The target is an AMP-binding protein from Alteromonadales, possibly just one domain of it, and the binder is an antibody Fv.

Target sequence: GQSLTYKELDRRANQLAHYLRNIHGVGPDKLVGVCLERGFEMVISIMGILKAGGAYVPLDPSYPGSRLAYMVKDACMDTVLTVSSVSSRLPEGEFTQVLLDELTLLDGYSEASPKVIDTAVTSDNLAYVIYTSGSTGQPKGVMVEH

Starting design: VH: QVQLQESGPGLVAPSQSLSITCTVSGFSLTSLGVNWVRQPPGKGLEWLGMIFKKGSTRYNSALKSRLSISKDNSKSQVFLKMNSLHTDDTARYYCARAENMVIDYWGQGTTLTVSS VL: DIVLTQSPASLSASVGETVTITCRASGNIGNELAWYQQKQGKSPQLLVYYASRLADGVPSRFSGSGSGTQYSLKINSLQPEDFGSYYCQHNGNTSSTFGGGTKLEIK

Predicted starting complex, target first:
């Protein structure tokens, strides 16, 4: 496979953060889905969402489509980060899929970290939501703050 | 203070090549990209291409075979080259800075006339 | 590639009127839309970016709106200095395009 230095990962995460803030309105308590296999796209996505001030929602691509659909609807996601090889696993809906297959989509964005003051994020804002098996059999979103 | 200044030949014969230089100050070409835009007399704006901070380029698909954008970061210069000129290439040529994909500062432009 | 259809191509209005210029994209471009003003003999100047965000120094009588494929620039209480040409632009990572322009003449 390919490798990236920590510095390169940070730069790409910063670019993604600017992209998400400006193009998709990501900010405090805004939920962004992450439907990716383990790898540097996942790391960049999580870091970028957090740097933008938003909250990420992991969407395991190995889950059945019905479970993914439930999670997207339940969390009211507007945006999901994914790659083309996985994107067909996601339901059709009122959300936008952002394909990270080629990181060159970020080339025009700043590599500098968004300033925390500019994002308006505080420790009371969501950082991530994870879904667990609830006692009733339906996945249950568990919210964790910054 | 951000400035961009275009410099070109003014008059060129058909079938020859154009080379326009954009000299920038107030920002680094290693930090921000530059777009090229032209405007024929009495007509609208036409995007030609862009060069990103790391050197990759994008071009207007209708003109791609004739265009080349390059830069010299140490000289703060961006270069537009266009081959096989026609009289329809007569226009004012602008370079413009972009930050986070927003063009925010434009040069004054330089006029190119393509005439026999 | 995205095509932007701008309308009207020309517009005459009196000082004090409110005018609206529209820009329609051939595909969904989200917030990747900007508006520029170009006064005769001058370089274009940024008015609005990310569809609705007003550039620094631009009077509040200007506003941008829209999403998806439909966008508008509105000028409230038109002033004599507002005449000129207006362009919408999509600046995407793979390509960019301008609308055909709207010439605003003050009567």
């Amino acid at each position: 496979g390919q490798s990236l230095t920590y510095k390169e990962l940070d730069r790409r995460a910063n670019q993604l953060a600017h992209y998400l803030r400006n193009i998709h309105g990501v900010g405090p308590d805004k939920l962004v889905g992450v439907c990716l296999e383990r790898g540097f796209e996942m790391v960049i996505s999580i870091m970028g969402i957090l740097k933008a001030g938003g909250a990420y929602v992991p969407l395991d691509p190995s889950y059945p489509g019905s479970r993914l659909a439930y999670m997207v609807k339940d969390a009211c996601m507007d945006t999901v980060l994914t790659v083309s090889s996985v994107s067909s696993r996601l339901p059709e809906g009122e959300f936008t899929q952002v394909l990270l297959d080629e990181l060159t989509l970020l080339d025009g964005y700043s590599e500098a970290s968004p300033k925390v003051i500019d994002t308006a994020v505080t420790s009371d804002n969501l950082a991530y939501v994870i879904y667990t098996s609830g006692s009733t059999g339906q996945p249950k979103g568990v919210m964790v703050e910054h | 203070q951000v400035q961009l200044q275009e410099s070109g030949p003014g008059l060129v014969a058909p079938s020859q090549s154009l080379s326009i230089t954009c000299t920038v100050s107030g920002f680094s070409l290693t930090s921000l990209g530059v777009n090229w835009v032209r405007q024929p007399p009495g007509k609208g704006l036409e995007w030609l291409g862009m060069i990103f901070k790391k050197g990759s380029t994008r071009y207007n698909s209708a003109l791609k075979s004739r265009l080349s954008i390059s830069k010299d970061n140490s000289k703060s210069q961006v270069f537009l080259k266009m081959n096989s000129l026609h009289t329809d290439d007569t226009a004012r040529y602008y370079c413009a800075r972009a930050e986070n994909m927003v063009i925010d500062y434009w040069g004054q432009g330089t006029t190119l006339t393509v005439s026999s | 590639d995205i095509v932007l259809t701008q309308s009207p191509a020309s517009l005459s209005a009196s000082v004090g009127e409110t005018v609206t210029i529209t820009c329609r994209a051939s595909g969904n471009i989200g917030n990747e839309l900007a508006w520029y003003q170009q006064k005769q003999g001058k370089s274009p100047q940024l008015l609005v970016y990310y569809a609705s965000r007003l550039a620094d120094g631009v009077p509040s009588r200007f506003s941008g709106s829209g999403s998806g494929t439909q966008y508008s620039l509105k000028i409230n209480s038109l002033q004599p200095e507002d005449f000129g040409s207006y362009y919408c632009q999509h600046n995407g990572n793979t390509s960019s395009t301008f609308g055909g322009g709207t010439k605003l003449e003050i009567k």

The site joins a helical stretch of the target, including R11, N22, I23 and H24, with a run of helix and loop from E102 to E111. At the start, the heavy chain (HC) sits mainly over D107 to E111, while the light chain (LC) meets N22, I23 and L105. Binder residues always carry HC or LC here, and unprefixed residues are the target's. Numbering runs sequentially along each chain and follows no antibody scheme.

All structures and binding effects here are computed, so however plausible, they remain unmeasured predictions. Each step mutates the best design so far, called the reference, and is compared with it.

## Step 1: HC 58 and LC 93

HC R58 in CDR-H2 forms a salt bridge with D107, and LC N93 in CDR-L3 rests against L105. What do HC R58→E and LC N93→R do together?

Prediction: Binding is about unchanged, and the starting design remains the reference. HC E58 has no lasting contact, and HC S56 loses its hydrogen bond to D107. Meanwhile LC R93 lies against Y19 and L105, and LC T94 reaches L105. The new packing may offset the lost polar contacts.

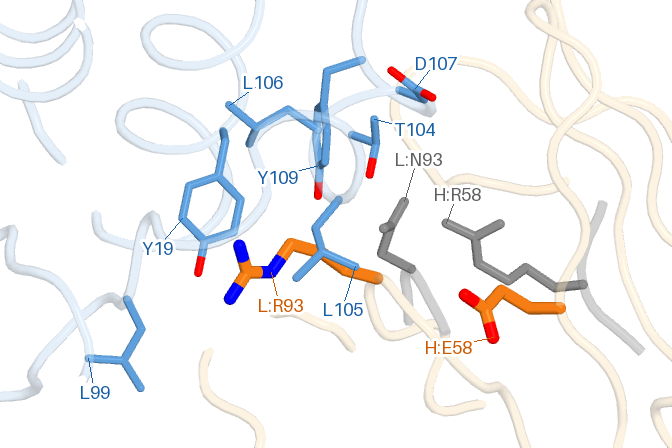
HC R58→E and LC N93→R with Y19, L105 and D107, showing old side chains in gray, new ones in orange and target residues in blue. These views use one predicted model apiece and draw its polar contacts as dashes; the text goes by what most predictions agree on, which may be fewer bonds.

## Step 2: HC 58

What if HC R58→Y alone puts an aromatic ring in place of that salt bridge to D107?

Prediction: The variant binds about as well and is not kept. The tyrosine finds no stable partner, which suggests the bridge is worth little, as is common when water competes for the charges.

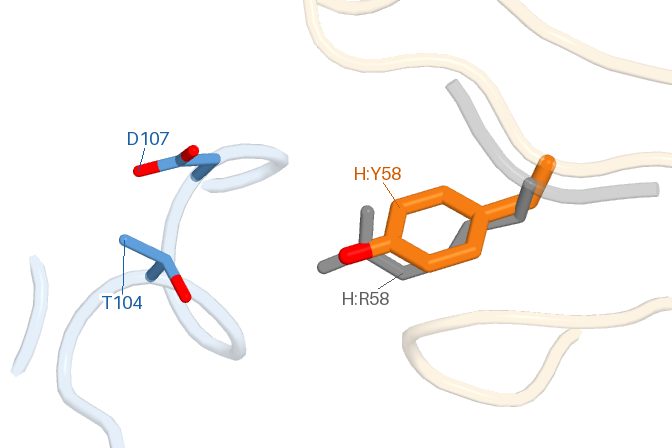
HC R58→Y with target T104 and D107.

## Step 3: HC 54

HC K54 in CDR-H2 pairs with E111 but also lies near the positively charged R11. Does HC K54→R, which preserves the charge, matter?

Prediction: The variant is predicted to bind better and becomes the reference. HC R54 keeps the salt bridge and now packs against R11 despite their like charges. Its broad, flat guanidinium group probably offers contact surface that lysine lacks.

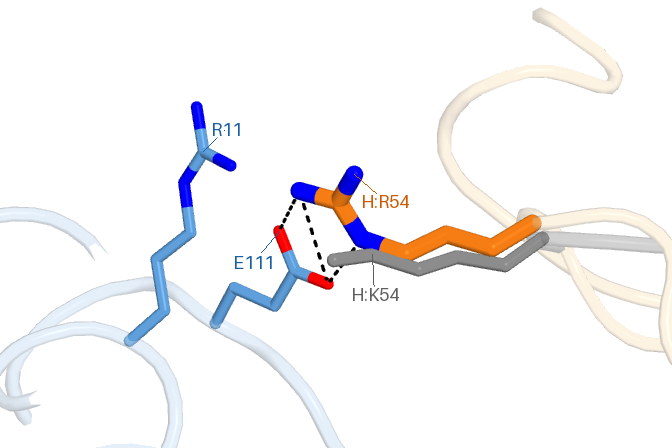
HC K54→R with target R11 and E111.

## Step 4: HC 52 and HC 58

In CDR-H2, HC F52 covers D107 and G108, while HC R58 pairs with D107. How do HC F52→S and HC R58→D fare?

Prediction: The predicted loss is large, and the pair is dropped. The binder cannot be placed reliably, so its contacts are unknown. Removing the ring and bringing a negative charge near D107 could both contribute.

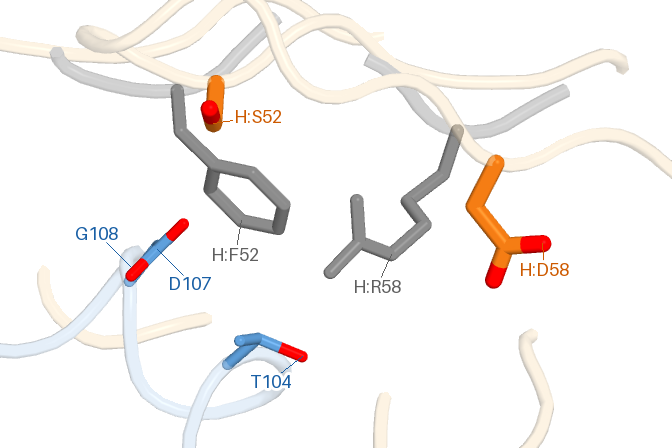
HC F52→S and HC R58→D with target T104, D107 and G108.

## Step 5: HC 100

HC N100 in CDR-H3 shares a backbone-to-backbone hydrogen bond with G108, leans on Y109 and hydrogen-bonds to the S110 backbone. What does HC N100→D change?

Prediction: Very little in binding, so the reference stands. Aspartate makes the same contacts. It has nearly the shape of asparagine, and shape seems to count for more than charge here.

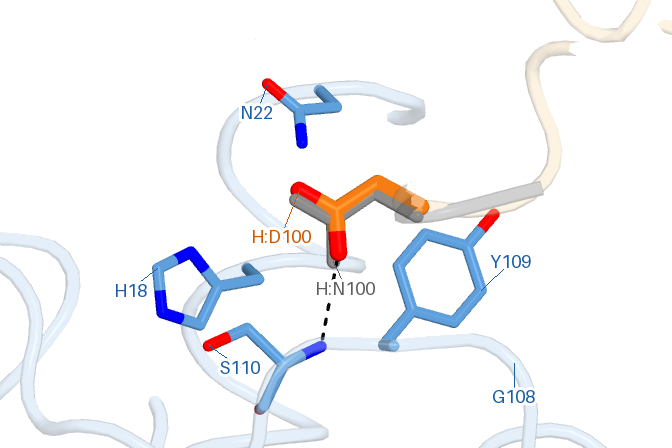
HC N100→D with target G108, Y109 and S110.

## Step 6: HC 54 and LC 53

HC R54 touches R11 and pairs with E111, and LC R53 in CDR-L2 hydrogen-bonds to N22. What follows from HC R54→F with LC R53→N?

Prediction: The pair is predicted to destabilize the complex greatly and is discarded. No dependable binding arrangement emerges. Polar contacts may be lost on both chains, but neither mutation can be singled out.

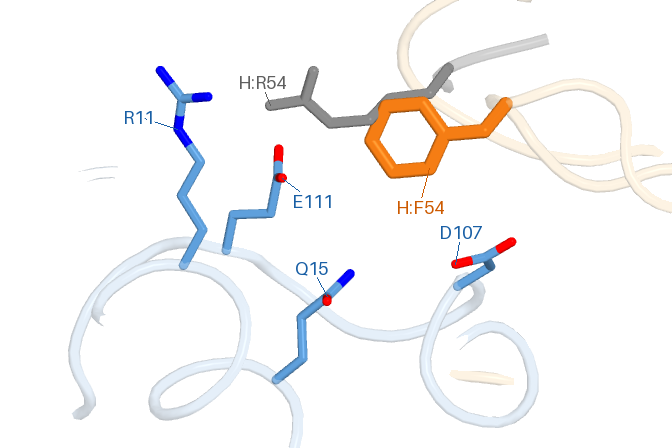
HC R54→F with target R11, Q15, D107 and E111.

## Step 7: LC 31 and LC 50

LC N31 in CDR-L1 touches I23 and hydrogen-bonds to its backbone, while LC Y50 in CDR-L2 lies over N22 and I23. How does this patch take LC N31→D and LC Y50→W?

Prediction: The variant is predicted to bind far worse and is set aside. Its position is too uncertain to show why. Aspartate's side chain cannot donate a hydrogen bond, and tryptophan may crowd the helix.

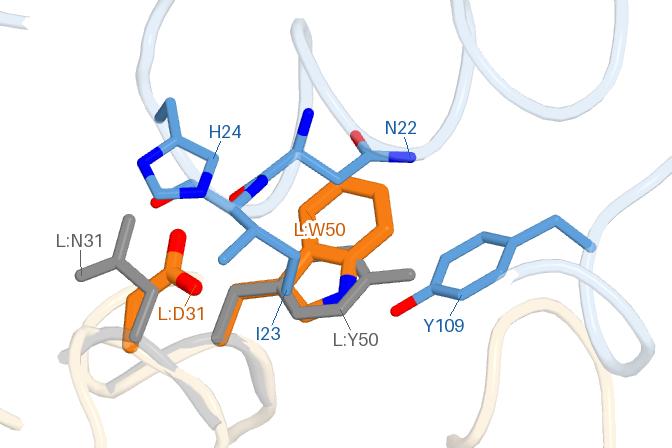
LC N31→D and LC Y50→W, overlaid on the earlier design's pose, with target N22, I23 and H24.

## Step 8: LC 30 and LC 32

In CDR-L1, LC G30 makes no consistent contact, and LC E32 rests on I23. What comes of LC G30→V with LC E32→D?

Prediction: There is a predicted gain, and both mutations enter the reference. LC V30 settles against I23 and H24, and LC D32 still meets I23. LC N31 stops packing against I23, and HC R58 loses its salt bridge. Valine's added nonpolar contact is a plausible cause, though the shorter acid may also help.

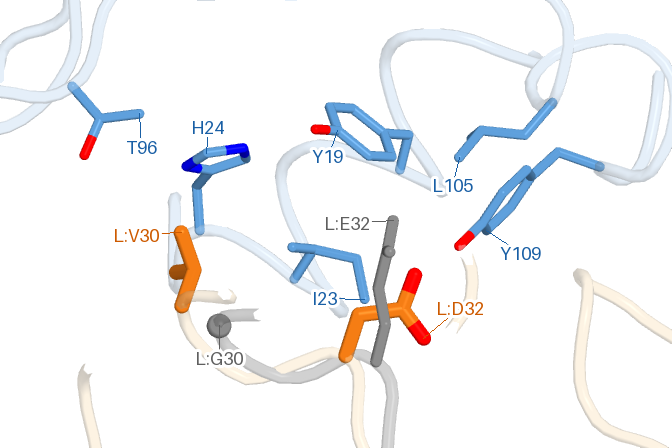
LC G30→V and LC E32→D with target Y19, I23 and H24.

## Step 9: HC 58 and LC 94

HC R58 now only grazes T104 and L105, and LC T94 in CDR-L3 brushes T104. Where do HC R58→P and LC T94→K lead?

Prediction: They bring a large predicted loss and are not kept. LC K94 gains a salt bridge with E102, while HC P58 holds no contact. These contacts do not explain the loss. Proline may strain the backbone, or the lysine may fit poorly.

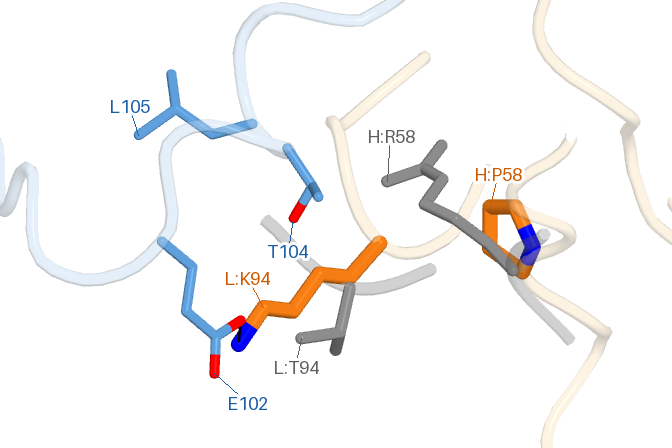
HC R58→P and LC T94→K with target E102, T104 and L105.

## Step 10: HC 54

HC R54 lies against R11 and bridges to E111. What happens when HC R54→Q removes its charge?

Prediction: Binding holds about level, and the reference keeps arginine. HC Q54 instead packs against D107 and hydrogen-bonds to its backbone. These contacts, with relief from repulsion by R11, may make up for the lost bridge.

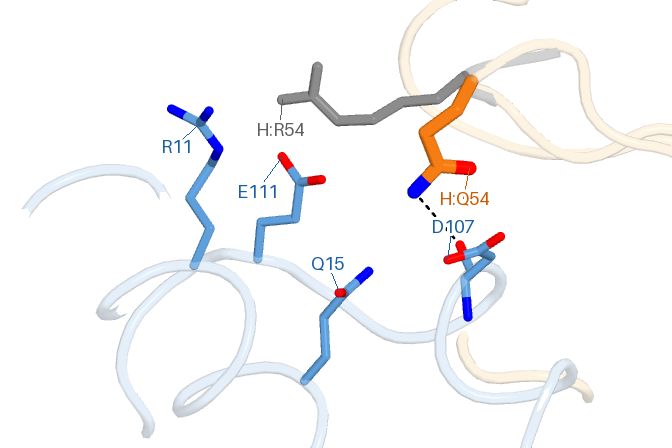
HC R54→Q with target R11, D107 and E111.

## Step 11: LC 50

LC Y50 spans N22 and I23. What is the effect of LC Y50→P, with its small, rigid ring?

Prediction: No clear difference appears, and the tyrosine stays. Proline touches only N22, and the HC S56 hydrogen bond to D107 disappears. Neither that bond nor the aromatic ring seems essential.

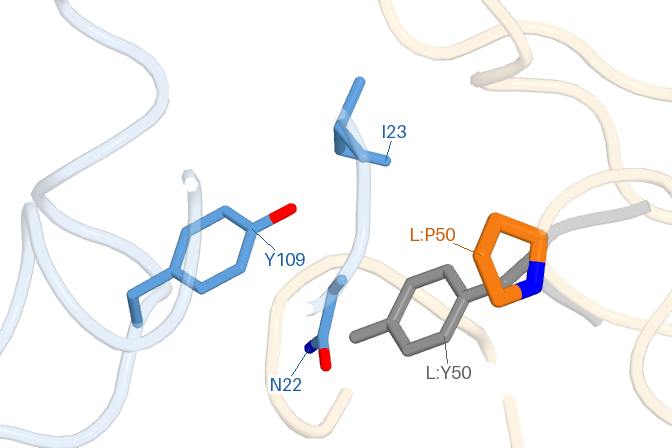
LC Y50→P with target N22, I23 and Y109.

## Step 12: HC 52 and LC 91

HC F52 now covers L105, D107 and G108, while LC N91 in CDR-L3 just reaches L105. How do HC F52→L and LC N91→K compare?

Prediction: This design is predicted to bind much worse and is dropped. HC L52 retains only D107, LC K91 finds no steady partner, and HC S56 loses its bond to D107. Reduced packing, an unpaired charge or both may be responsible.

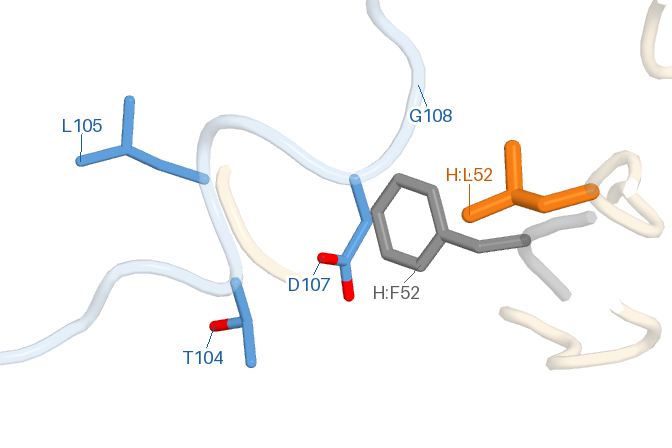
HC F52→L with target L105, D107 and G108.

## Step 13: LC 92

LC G92 in CDR-L3 makes only faint contact with L105. What does a large side chain, through LC G92→Y, do here?

Prediction: It is predicted to destabilize the complex, so glycine stays. The tyrosine merely skims Y19 and T96. It probably costs the loop glycine's backbone freedom while offering little packing in return.

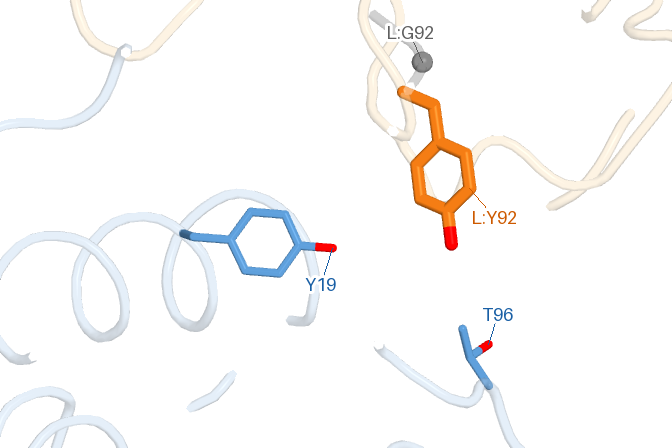
LC G92→Y with target Y19 and T96.

## Step 14: HC 100

HC N100 sits against Y109 and hydrogen-bonds to the backbones of G108 and S110. How does HC N100→Y play out?

Prediction: A large predicted loss rules it out. The tyrosine packs against H18, Y109 and S110, and LC V30 picks up T96, but the hydrogen bonds to G108 and S110 are gone. The ring's bulk likely prevents the close backbone approach that asparagine and aspartate allow.

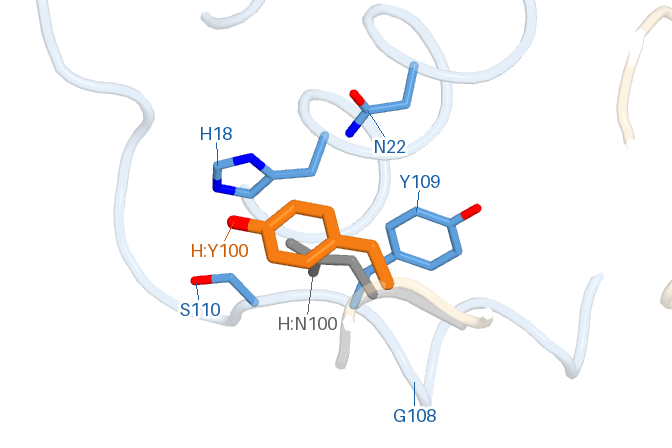
HC N100→Y with target H18, G108, Y109 and S110.

## Step 15: LC 30 and LC 50

LC V30 contacts I23 and H24, and LC Y50 contacts N22 and I23. What results from LC V30→W with LC Y50→W?

Prediction: The variant is predicted to bind far worse, leaving the reference in place. It has no trustworthy pose, perhaps because the rings overcrowd the helix around I23. LC Y50→W also features in step 7, which makes it a suspect, but it is never tested alone.

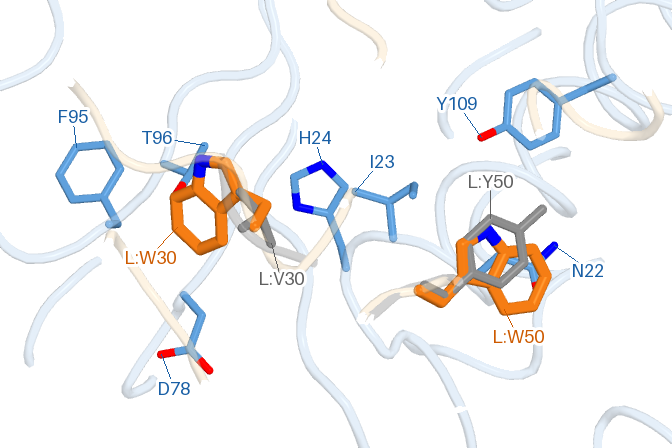
LC V30→W and LC Y50→W, overlaid on the earlier design's pose, with target N22, I23 and H24.

## Step 16: LC 53

LC R53 hydrogen-bonds to N22. What does LC R53→W do on its own?

Prediction: The result is a predicted loss, and arginine is retained. Tryptophan makes no sustained contact with the target, suggesting that the long, flexible hydrogen-bond donor is useful here.

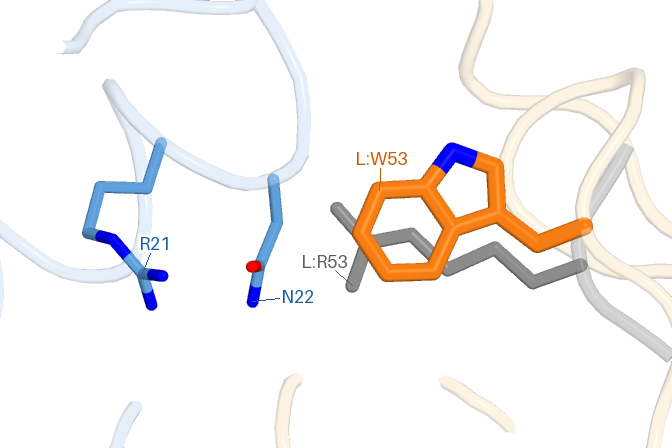
LC R53→W with target R21 and N22.

## Step 17: LC 32 and LC 91

LC D32 rests on I23, and LC N91 lightly touches L105. What happens when LC D32→E restores the starting residue alongside LC N91→R?

Prediction: Together they are predicted to destabilize the complex severely, and neither is kept. LC E32 still meets I23, and LC R91 only brushes L105. LC N93 gains a hydrogen bond to the E102 backbone and packing against L103, so the contacts leave the loss unexplained. As in step 12, a long positive side chain at LC 91 may fit badly, but the reversion could also contribute.

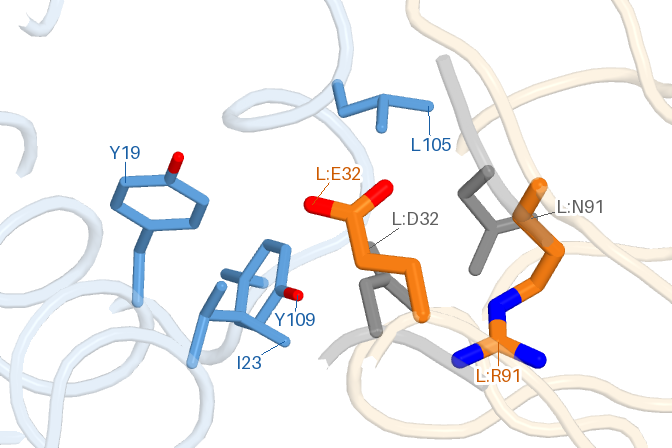
LC D32→E and LC N91→R with target I23, L105 and Y109.

## What the target asks of a binder

The best design overall comes from step 8 and carries HC K54→R, LC G30→V and LC E32→D. It is predicted to bind far better than the start, with a confidently modelled interface.

Final design: VH: QVQLQESGPGLVAPSQSLSITCTVSGFSLTSLGVNWVRQPPGKGLEWLGMIFKRGSTRYNSALKSRLSISKDNSKSQVFLKMNSLHTDDTARYYCARAENMVIDYWGQGTTLTVSS VL: DIVLTQSPASLSASVGETVTITCRASGNIVNDLAWYQQKQGKSPQLLVYYASRLADGVPSRFSGSGSGTQYSLKINSLQPEDFGSYYCQHNGNTSSTFGGGTKLEIK

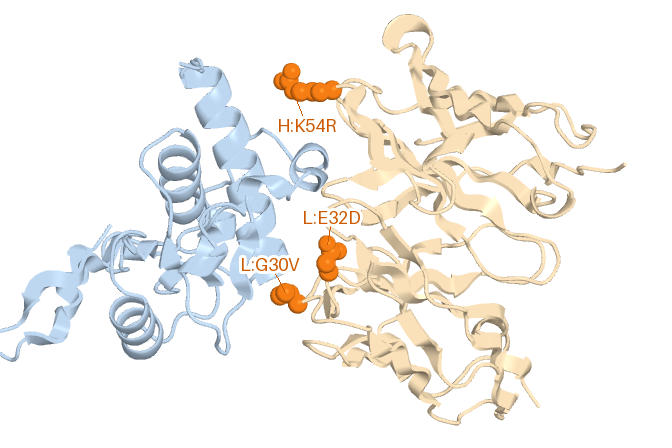
The whole final complex, with the target pale blue, the binder pale orange and side chains that differ from the start as orange spheres.

Along L105 to E111, the predictions favor a close fit to the target's backbone. HC 100 suits a compact polar residue, asparagine or aspartate, and HC K53 adds hydrogen bonds to the backbones of D107 and Y109. HC F52 and HC M101 supply nonpolar cover over L105 and G108, though the evidence for the ring comes only from paired mutations, and HC K53 and HC M101 are untested. At HC 54, arginine does better than lysine, and glutamine about matches arginine. The salt bridges to D107 and E111 appear dispensable.

Around N22 to H24, the predictions favor modest side chains, LC V30 together with LC D32, and hydrogen-bond partners at LC N31 and LC R53. They disfavor tyrosine at HC 100 or LC 92 and tryptophan at LC 53. Less certainly, since these come in pairs, they warn against tryptophan at LC 30 or LC 50, long positive residues at LC 91, and HC P58 combined with LC K94. Overall, they favor preserving the hydrogen bonds to the target's backbone and adding compact packing beside them.